The target is a caspase family p20 domain-containing protein from Gammaproteobacteria.

Target sequence: MKPFTSPSTAYGTMAQLALVIGNSKYEYRPLRNPTNDAKMMANVLKQKGFDVILKTDINYGEMKRIIRQFGQRLAASKGVGLFYFAGHGVQIKKNNYLIPINNDHISDEIDVQNGAIDVDEIVQRMEQANNGFLNIVILDACRDNPIHLG

Starting binder sequence: QGWIRFNVPIEDNDDLAEAEDEDDDEVEVTIEVKSDASPAVLAALLAFLLSILSDFLSPRRALRRAQRRQ

Predicted structure:
């Protein structure tokens, strides 16, 4: 047993890290509220003591990079990790994908698999980085068919 | 040590009734919790999470109501 000897030390030093993403300004089927929702979530999380990374209207490369950075910080600090996404989502077979900004080049299932973010990969990255601690994933994804069919 | 999933409905069926005919008015919130903590600690963390969601959903519902009145 390697317990914290002080309750304040054990609890008050546990990191609370969040990545909050809201995408509204899609080229195809723009949305009104995801950036507002992300900002509201970020404010609530800050009030609860989270260190919050807030990004709005980011593309595929930006999403991949910030998710990687989030995982790296979780691995270093170990504590509560929280991921929130608001924007378009697509389900292909049993896998959920989060759609980045610049989605007008996504027109079929292969494009989604190559150009969107697989939620299972986010979950696996958080689990590996923050193993044995608390991980939370909140998906606020609108599924109103964001794929542009040519 | 498991993952727990919730659906969190967003009830916007107030008297305005112009909910865009979308079955997607419900927000699907998937909450996955993994921890090796004791059941009592997990219960406290779940209560903390529910507090976050409660504090988030209230202003969100207010915003959507205001937008529908425009």

Every structure and outcome described here was computed by a model, and none has been tested at the bench.

### p.Asp55Phe + p.Gln70Leu

Asp55 sat on the binder's helix, where it packed against the target's Val44 and formed a salt bridge with the target's Lys48. Gln70, at the very end of the chain, only grazed the target's Arg32. Together, the two mutations appeared strongly detrimental to predicted binding, and the starting design remained the current lead. The model no longer settled on a trustworthy placement for the binder, so there were no new contacts to read. The likeliest reason is the loss of charge at position 55, since phenylalanine cannot pair with a lysine, although the change at 70 was made alongside it.

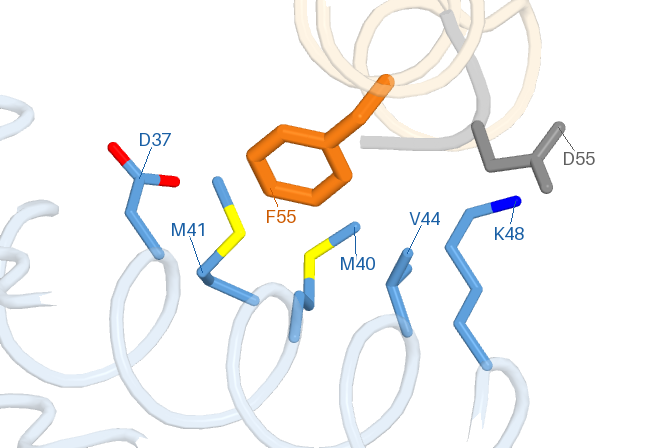
Close-up of p.Asp55Phe, with the old side chain in gray, the new one in orange and target residues Asp37, Met40, Met41, Val44 and Lys48 in blue. Only one of the repeated predictions is pictured each time, with dashes for its possible hydrogen bonds; a bond that most other predictions lack is treated as absent in the text.

### p.Thr30Tyr + p.Leu63Asn

Thr30, on the binder's second strand, made only marginal contact with the target's Val137, Ile138 and Leu139. Leu63, on the helix, packed against the target's Asn36 and Met40. Here is what the pair did to this binder, as predicted: it left affinity about the same, and the lead did not change. Tyr30 packed on the target's Val137 and Leu139 and formed a backbone hydrogen bond with Val137. Asn63 kept Met40 but lost Asn36. A larger side chain at 30 may have offset a smaller, more polar one at 63, but the two were not separated.

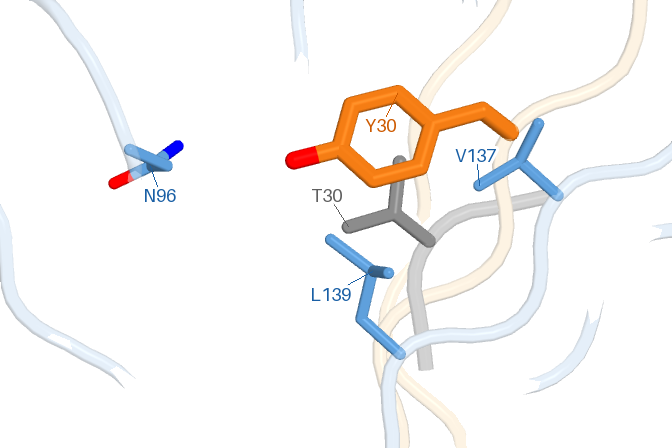
Close-up of p.Thr30Tyr with target residues Asn96, Val137 and Leu139.

### p.Asp55Tyr + p.Phe56Tyr

This candidate changed two neighbors on the helix. Asp55 still had its salt bridge to the target's Lys48 and its packing on Val44, while Phe56 packed among the target's Asp37, Met40, Met41 and Tyr84. The double-tyrosine form of the binder was predicted to grip the target far less tightly, so it was set aside. Once again the model gave no dependable placement. Tyrosine at 55 gives up the negative charge that faced Lys48, which may explain much of the loss. The added hydroxyl at 56 could also have mattered in a largely greasy pocket.

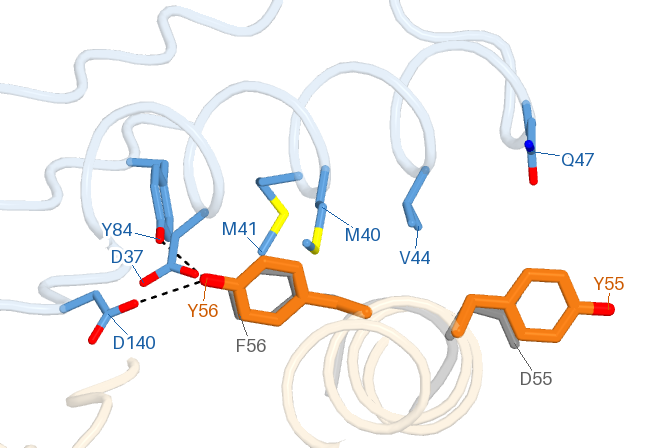
Close-up of p.Asp55Tyr and p.Phe56Tyr with target residues Asp37, Met40, Met41, Val44, Gln47, Tyr84 and Asp140.

### p.Asn7Val

Asn7 lay on the binder's first strand and had no steady contact with the target. Once p.Asn7Val was adopted, the binder was predicted to bind the target more tightly, and this candidate became the current lead. Val7 did not touch the target either. The one gain was elsewhere: binder Lys34 now formed a backbone hydrogen bond with the target's Phe133. Any benefit was therefore probably indirect, and the contacts do not show how it arose.

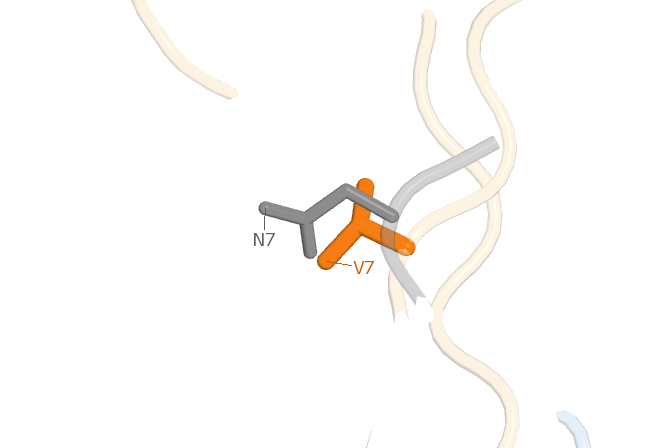
Close-up of p.Asn7Val, which has no target residue close enough to be drawn.

### p.Leu45Ile

Leu45, near the start of the binder's helix, packed on the target's Leu134. If p.Leu45Ile was applied to the lead, binding was expected to stay roughly flat, so the lead stood. Ile45 kept Leu134 and added the target's Phe133, while binder Leu49 lost its packing on the target's Ile136. One greasy contact was gained and another lost, which fits a level result.

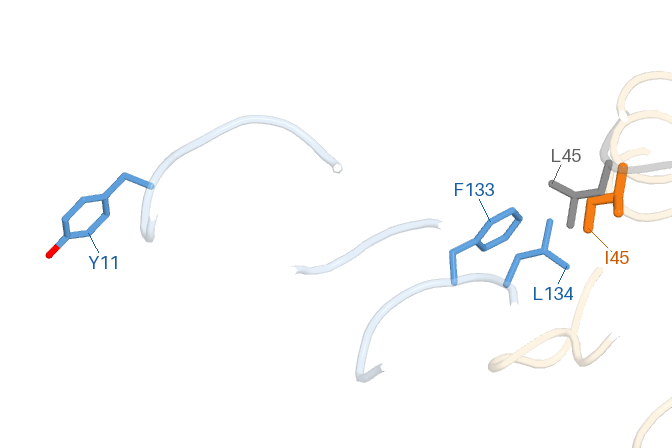
Close-up of p.Leu45Ile with target residues Tyr11, Phe133 and Leu134.

### p.Arg60Lys + p.Arg64Tyr

Both arginines sat on the binder's helix. Arg60 formed salt bridges with the target's Asp37 and Asp140, and Arg64 paired with Asp37 while packing on Asn33. The pair of mutations appeared detrimental to predicted binding, and the lead was kept. Lys60 retained both salt bridges and also packed on Asp37. Tyr64 still packed on Asn33 but, being uncharged, lost its link to Asp37. That lost charge is a plausible cause, though the change at 60 cannot be ruled out.

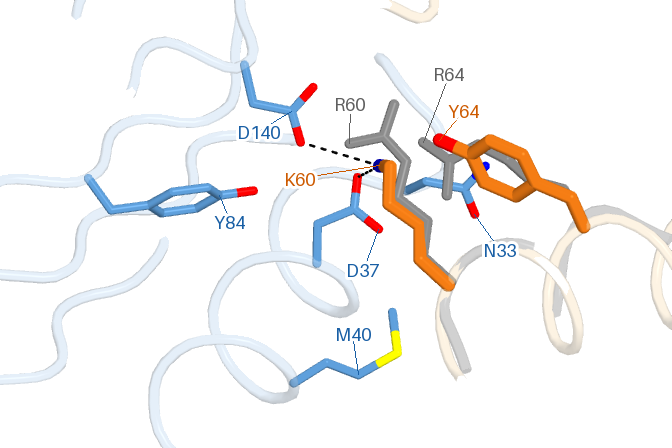
Close-up of p.Arg60Lys and p.Arg64Tyr with target residues Asn33, Asp37, Met40, Tyr84 and Asp140.

### p.Lys34Trp + p.Arg64Asn

Lys34, on the second strand, was well anchored. Its side chain hydrogen-bonded to the backbone of the target's Glu127 and Asn130 and packed on Gly132 and Phe133, and its own backbone bonded to Phe133. Arg64 held the target's Asn33 and Asp37 as before. Here is what the two mutations did, by prediction: they lowered affinity severely, and the lead was unchanged. No reliable placement emerged. Both replacements remove a positive charge, and at 64 that charge had faced an aspartate, so lost charge is a reasonable suspect. How the blame divides is unknown.

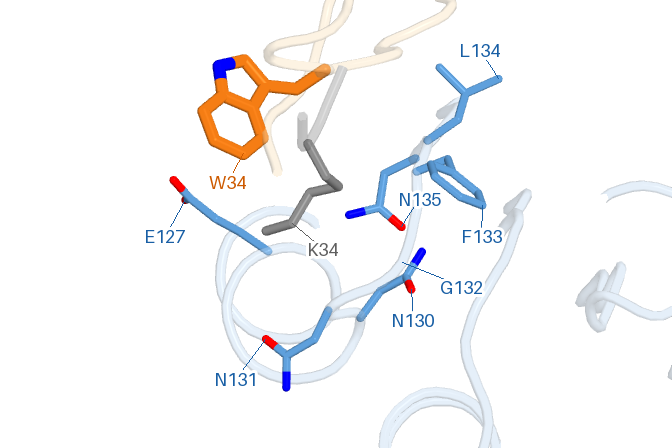
Close-up of p.Lys34Trp, laid onto the earlier design's pose, with target residues Glu127, Asn130, Asn131, Gly132, Phe133, Leu134 and Asn135.

### p.Val27Leu + p.Glu32Gln

Val27, on the second strand, packed on the target's Asp140. Glu32, further along it, packed on the target's Glu127 despite their like charges, and hydrogen-bonded to Asn135 through both backbone and side chain. The doubly mutated form of the binder was predicted to grip the target about as tightly as the lead, which stayed in place. Leu27 reached Ile138 as well as Asp140, and Gln32 kept its predecessor's contacts without the negative charge. Binder Lys34, however, lost both its packing on Phe133 and its backbone bond there, which may have canceled the gains.

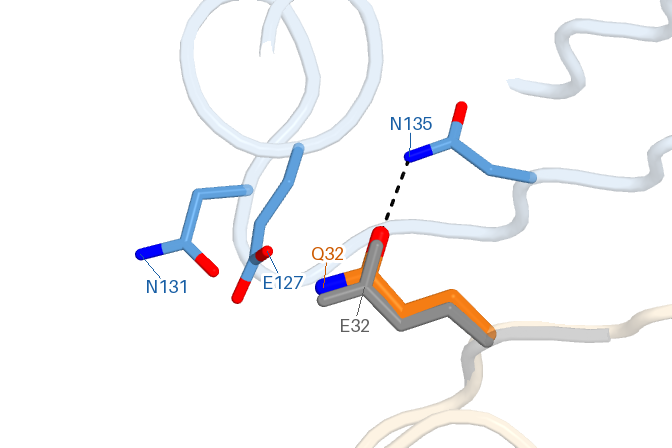
Close-up of p.Glu32Gln with target residues Glu127, Asn131 and Asn135.

### p.Val27Leu + p.Leu45Ile

Two mutations already seen in other settings were combined here. Val27 packed on the target's Asp140, and Leu45 on its Leu134. Once both were adopted, the binder was predicted to bind the target more tightly, and this candidate became the current lead. Leu27 still packed on Asp140, while Ile45 touched both Phe133 and Leu134. Binder Leu49 again lost Ile136. Slightly more greasy surface at 27 may have helped, but p.Leu45Ile alone had been neutral and p.Val27Leu was never tried alone, so the credit belongs to the pair.

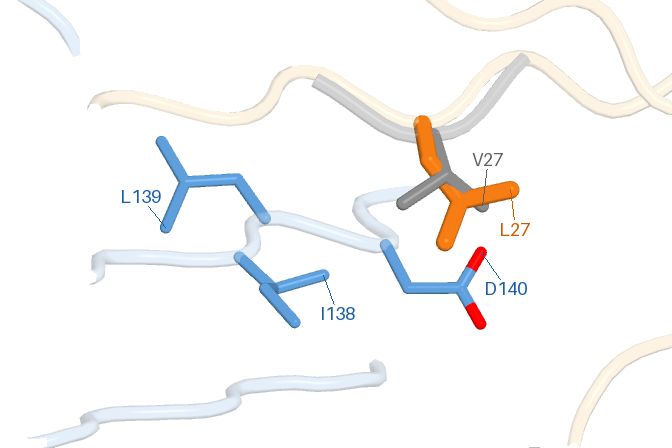
Close-up of p.Val27Leu with target residues Ile138, Leu139 and Asp140.

### p.Thr30Ile + p.Lys34Pro

In the new lead, Thr30 formed a backbone hydrogen bond with the target's Val137. Lys34 formed one with Phe133 and also packed on it. If both mutations were applied, predicted binding was expected to stay about flat, and the lead was retained. Ile30 kept its backbone bond and added packing on Val137. Pro34 still packed on Phe133 but lost the backbone bond. Extra greasy contact at 30 may have made up for that.

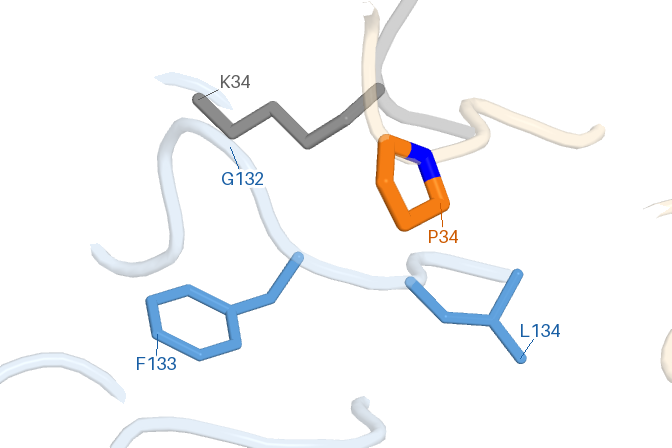
Close-up of p.Lys34Pro with target residues Gly132, Phe133 and Leu134.

### p.Glu32Gln + p.Arg60Lys

Glu32 faced the target's like-charged Glu127 and held Asn135 through its backbone. Arg60 bridged the target's Asp37 and Asp140. The combination appeared detrimental to predicted binding and was not carried forward. Gln32 gained hydrogen bonds to Glu127 and Asn135, and Lys60 kept both salt bridges. Elsewhere, binder Arg64 lost its packing on Asn33 and Ile45 its packing on Phe133. Since Gln32 had already appeared in a candidate that held level, the lysine is the likelier culprit, even though its own contacts looked intact.

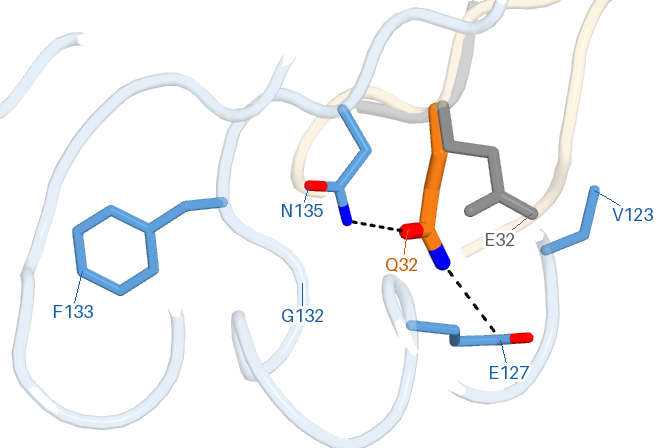
Close-up of p.Glu32Gln with target residues Val123, Glu127, Gly132, Phe133 and Asn135.

### p.Val33Ile

Val33, on the second strand, made only slight contact with the target's Phe133. Here is what p.Val33Ile did to this binder, as modelled: it kept affinity about the same, and the lead held. Ile33 came only marginally near Phe133 and Leu134. One more carbon at the edge of the interface probably had little to work with.

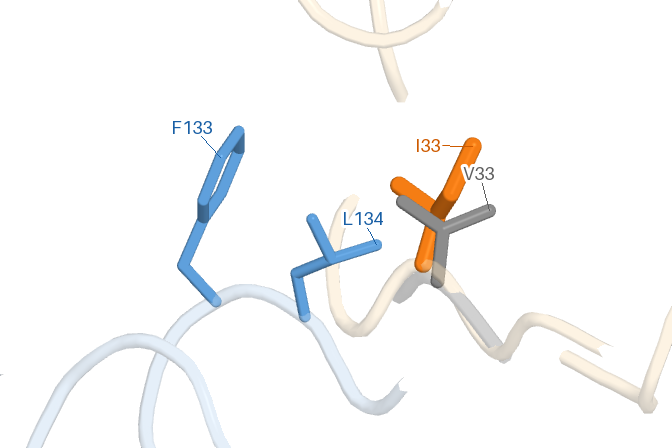
Close-up of p.Val33Ile with target residues Phe133 and Leu134.

### p.Ile31Leu + p.Glu32Gln

Ile31 made only faint contact with the target's Leu134 and Asn135, and Glu32 was as described above. This form of the binder was predicted to grip the target about as tightly as before, so the lead did not change. Leu31 packed on the target's Ile136. Gln32 kept Glu127 and Asn135, and its side chain also bonded to the backbone of Val123. Binder Trp3 exchanged Asn135 for Gly132. The added contacts brought no predicted gain, and nothing in them explains why.

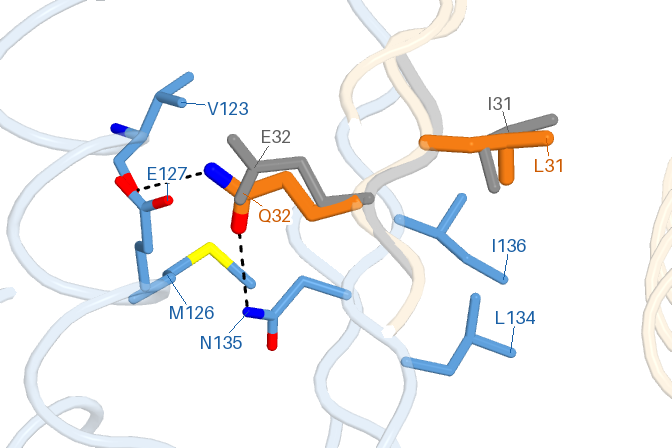
Close-up of p.Ile31Leu and p.Glu32Gln with target residues Val123, Met126, Glu127, Leu134, Asn135 and Ile136.

### p.Trp3Tyr + p.Leu63Phe

Trp3, on the first strand, packed across the target's Glu127, Phe133, Leu134 and Asn135. Leu63 packed on Asn36 and Met40. Once both mutations were adopted, the binder was predicted to bind the target more loosely, and the lead stayed. Tyr3 packed on Val123 and hydrogen-bonded to Glu127 but lost the rest, while Phe63 kept both of its contacts. Binder Lys34 and Ile45 also let go of Phe133. The smaller ring at position 3 is the likelier cause, though the pair was not separated.

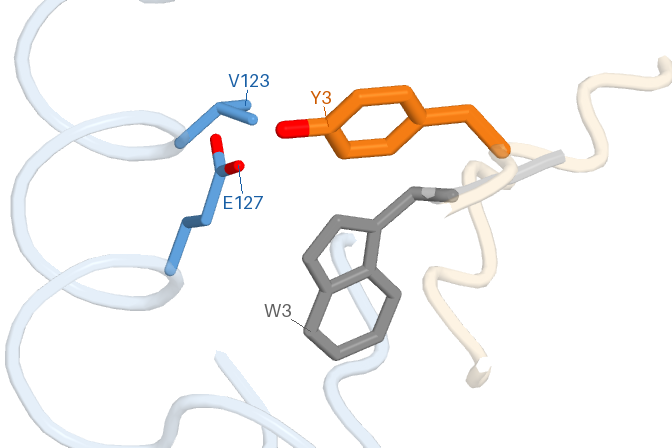
Close-up of p.Trp3Tyr, with the old binder laid onto the new pose, and target residues Val123 and Glu127.

### p.Glu32Val

Glu32 again started out packed on the target's Glu127 and backbone-bonded to Asn135. If p.Glu32Val was applied, predicted binding was expected to stay about flat, and the lead was kept. Val32 held both residues and the backbone bond. Removing the like charge next to Glu127 may have been balanced by the loss of a polar group.

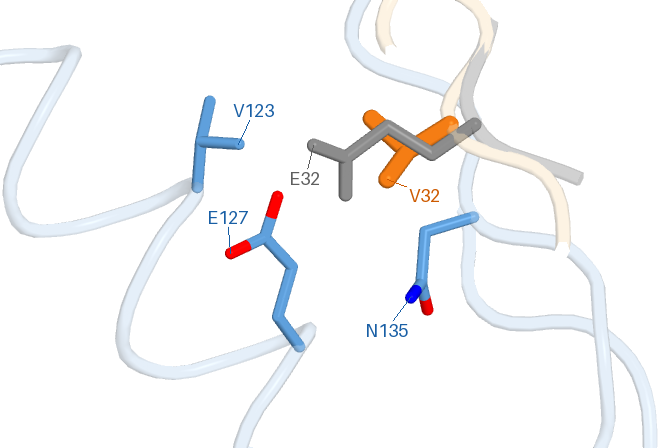
Close-up of p.Glu32Val with target residues Val123, Glu127 and Asn135.

### p.Glu28Tyr + p.Glu32Ile

Glu28, on the second strand, formed a backbone hydrogen bond with the target's Leu139, and Glu32 had its usual contacts. The pair appeared detrimental to predicted binding, so the lead stood. Tyr28 kept the backbone bond, and Ile32 packed on Val123, Glu127 and Asn135. Yet binder Trp3 lost Glu127 and Asn135, and Lys34 lost its backbone bond to Phe133. The bulkier side chains may have disturbed these neighbors, but which one did so is unresolved.

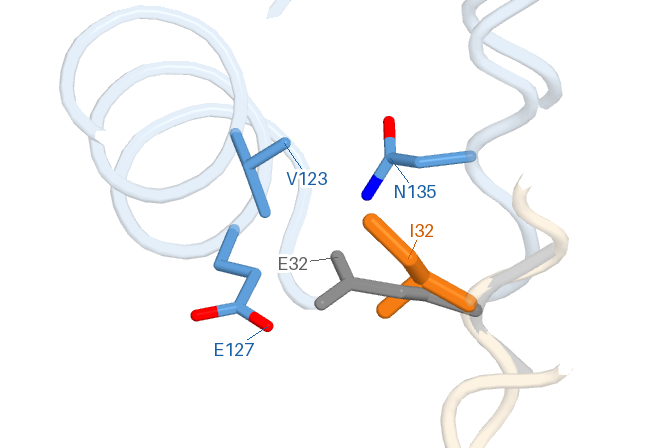
Close-up of p.Glu32Ile with target residues Val123, Glu127 and Asn135.

### p.Phe48Val

Phe48, on the helix, packed on the target's Phe50. Here is what p.Phe48Val did to this binder, by prediction: it lowered affinity, and the lead was unchanged. Val48 had no steady contact with the target. A small side chain without a ring probably could not replace the aromatic contact.

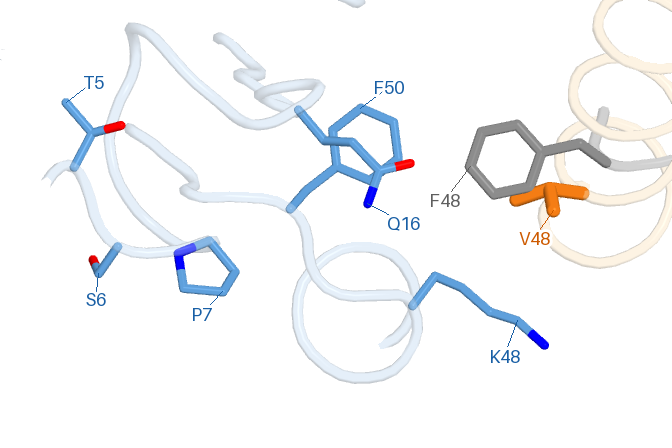
Close-up of p.Phe48Val with target residues Thr5, Ser6, Pro7, Gln16, Lys48 and Phe50.

### What this target wants from a binder

The best design overall was the lead carrying p.Asn7Val, p.Val27Leu and p.Leu45Ile, which was predicted to bind better than the starting design.

Final binder sequence: QGWIRFVVPIEDNDDLAEAEDEDDDELEVTIEVKSDASPAVLAAILAFLLSILSDFLSPRRALRRAQRRQ

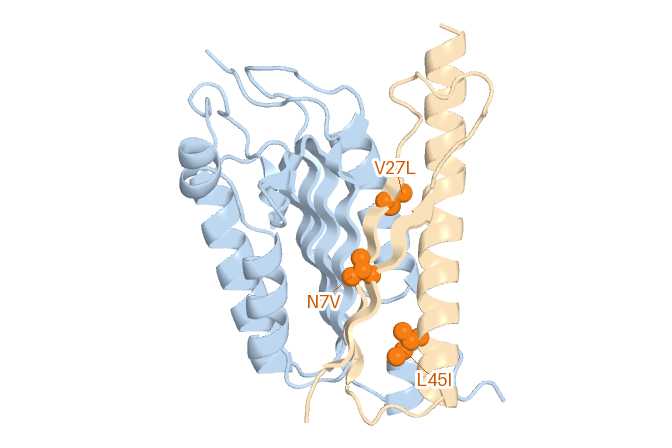
The whole final complex, with the target in pale blue, the binder in pale orange and the side chains that differ from the start shown as orange spheres.

The predictions favor a charged, partly greasy helix beside a strand that pairs with the target's backbone. On the helix, position 55 should stay acidic to face the target's Lys48; both candidates with an aromatic there failed badly, though each carried a second mutation. Positions 60 and 64 favor arginine opposite Asp37, with Asp140 also in reach of 60. Lysine at 60 appeared only in weaker candidates despite keeping its salt bridges, and uncharged residues at 64 fared no better, always in company. Position 48 wants an aromatic ring for Phe50, the clearest of these lessons because it was tested alone. Phe56 fills a pocket lined by Met40, Met41 and Tyr84 and is best left alone.

On the strands, Trp3 covers a broad patch and is probably worth keeping. Leucine at 27 and isoleucine at 45 are favored together, and valine at 7 helped by itself for reasons the contacts do not reveal. Positions 30 to 33 are more forgiving: several swaps there held level, probably because the backbone bonds at 30 and 32 survived them. Lys34 is less clear, since proline was tolerated in one pairing and tryptophan was part of a severe loss in another. Above all, avoid trading away charges that face the target's Asp37 or Lys48, and do not expect an added contact to bring tighter predicted binding.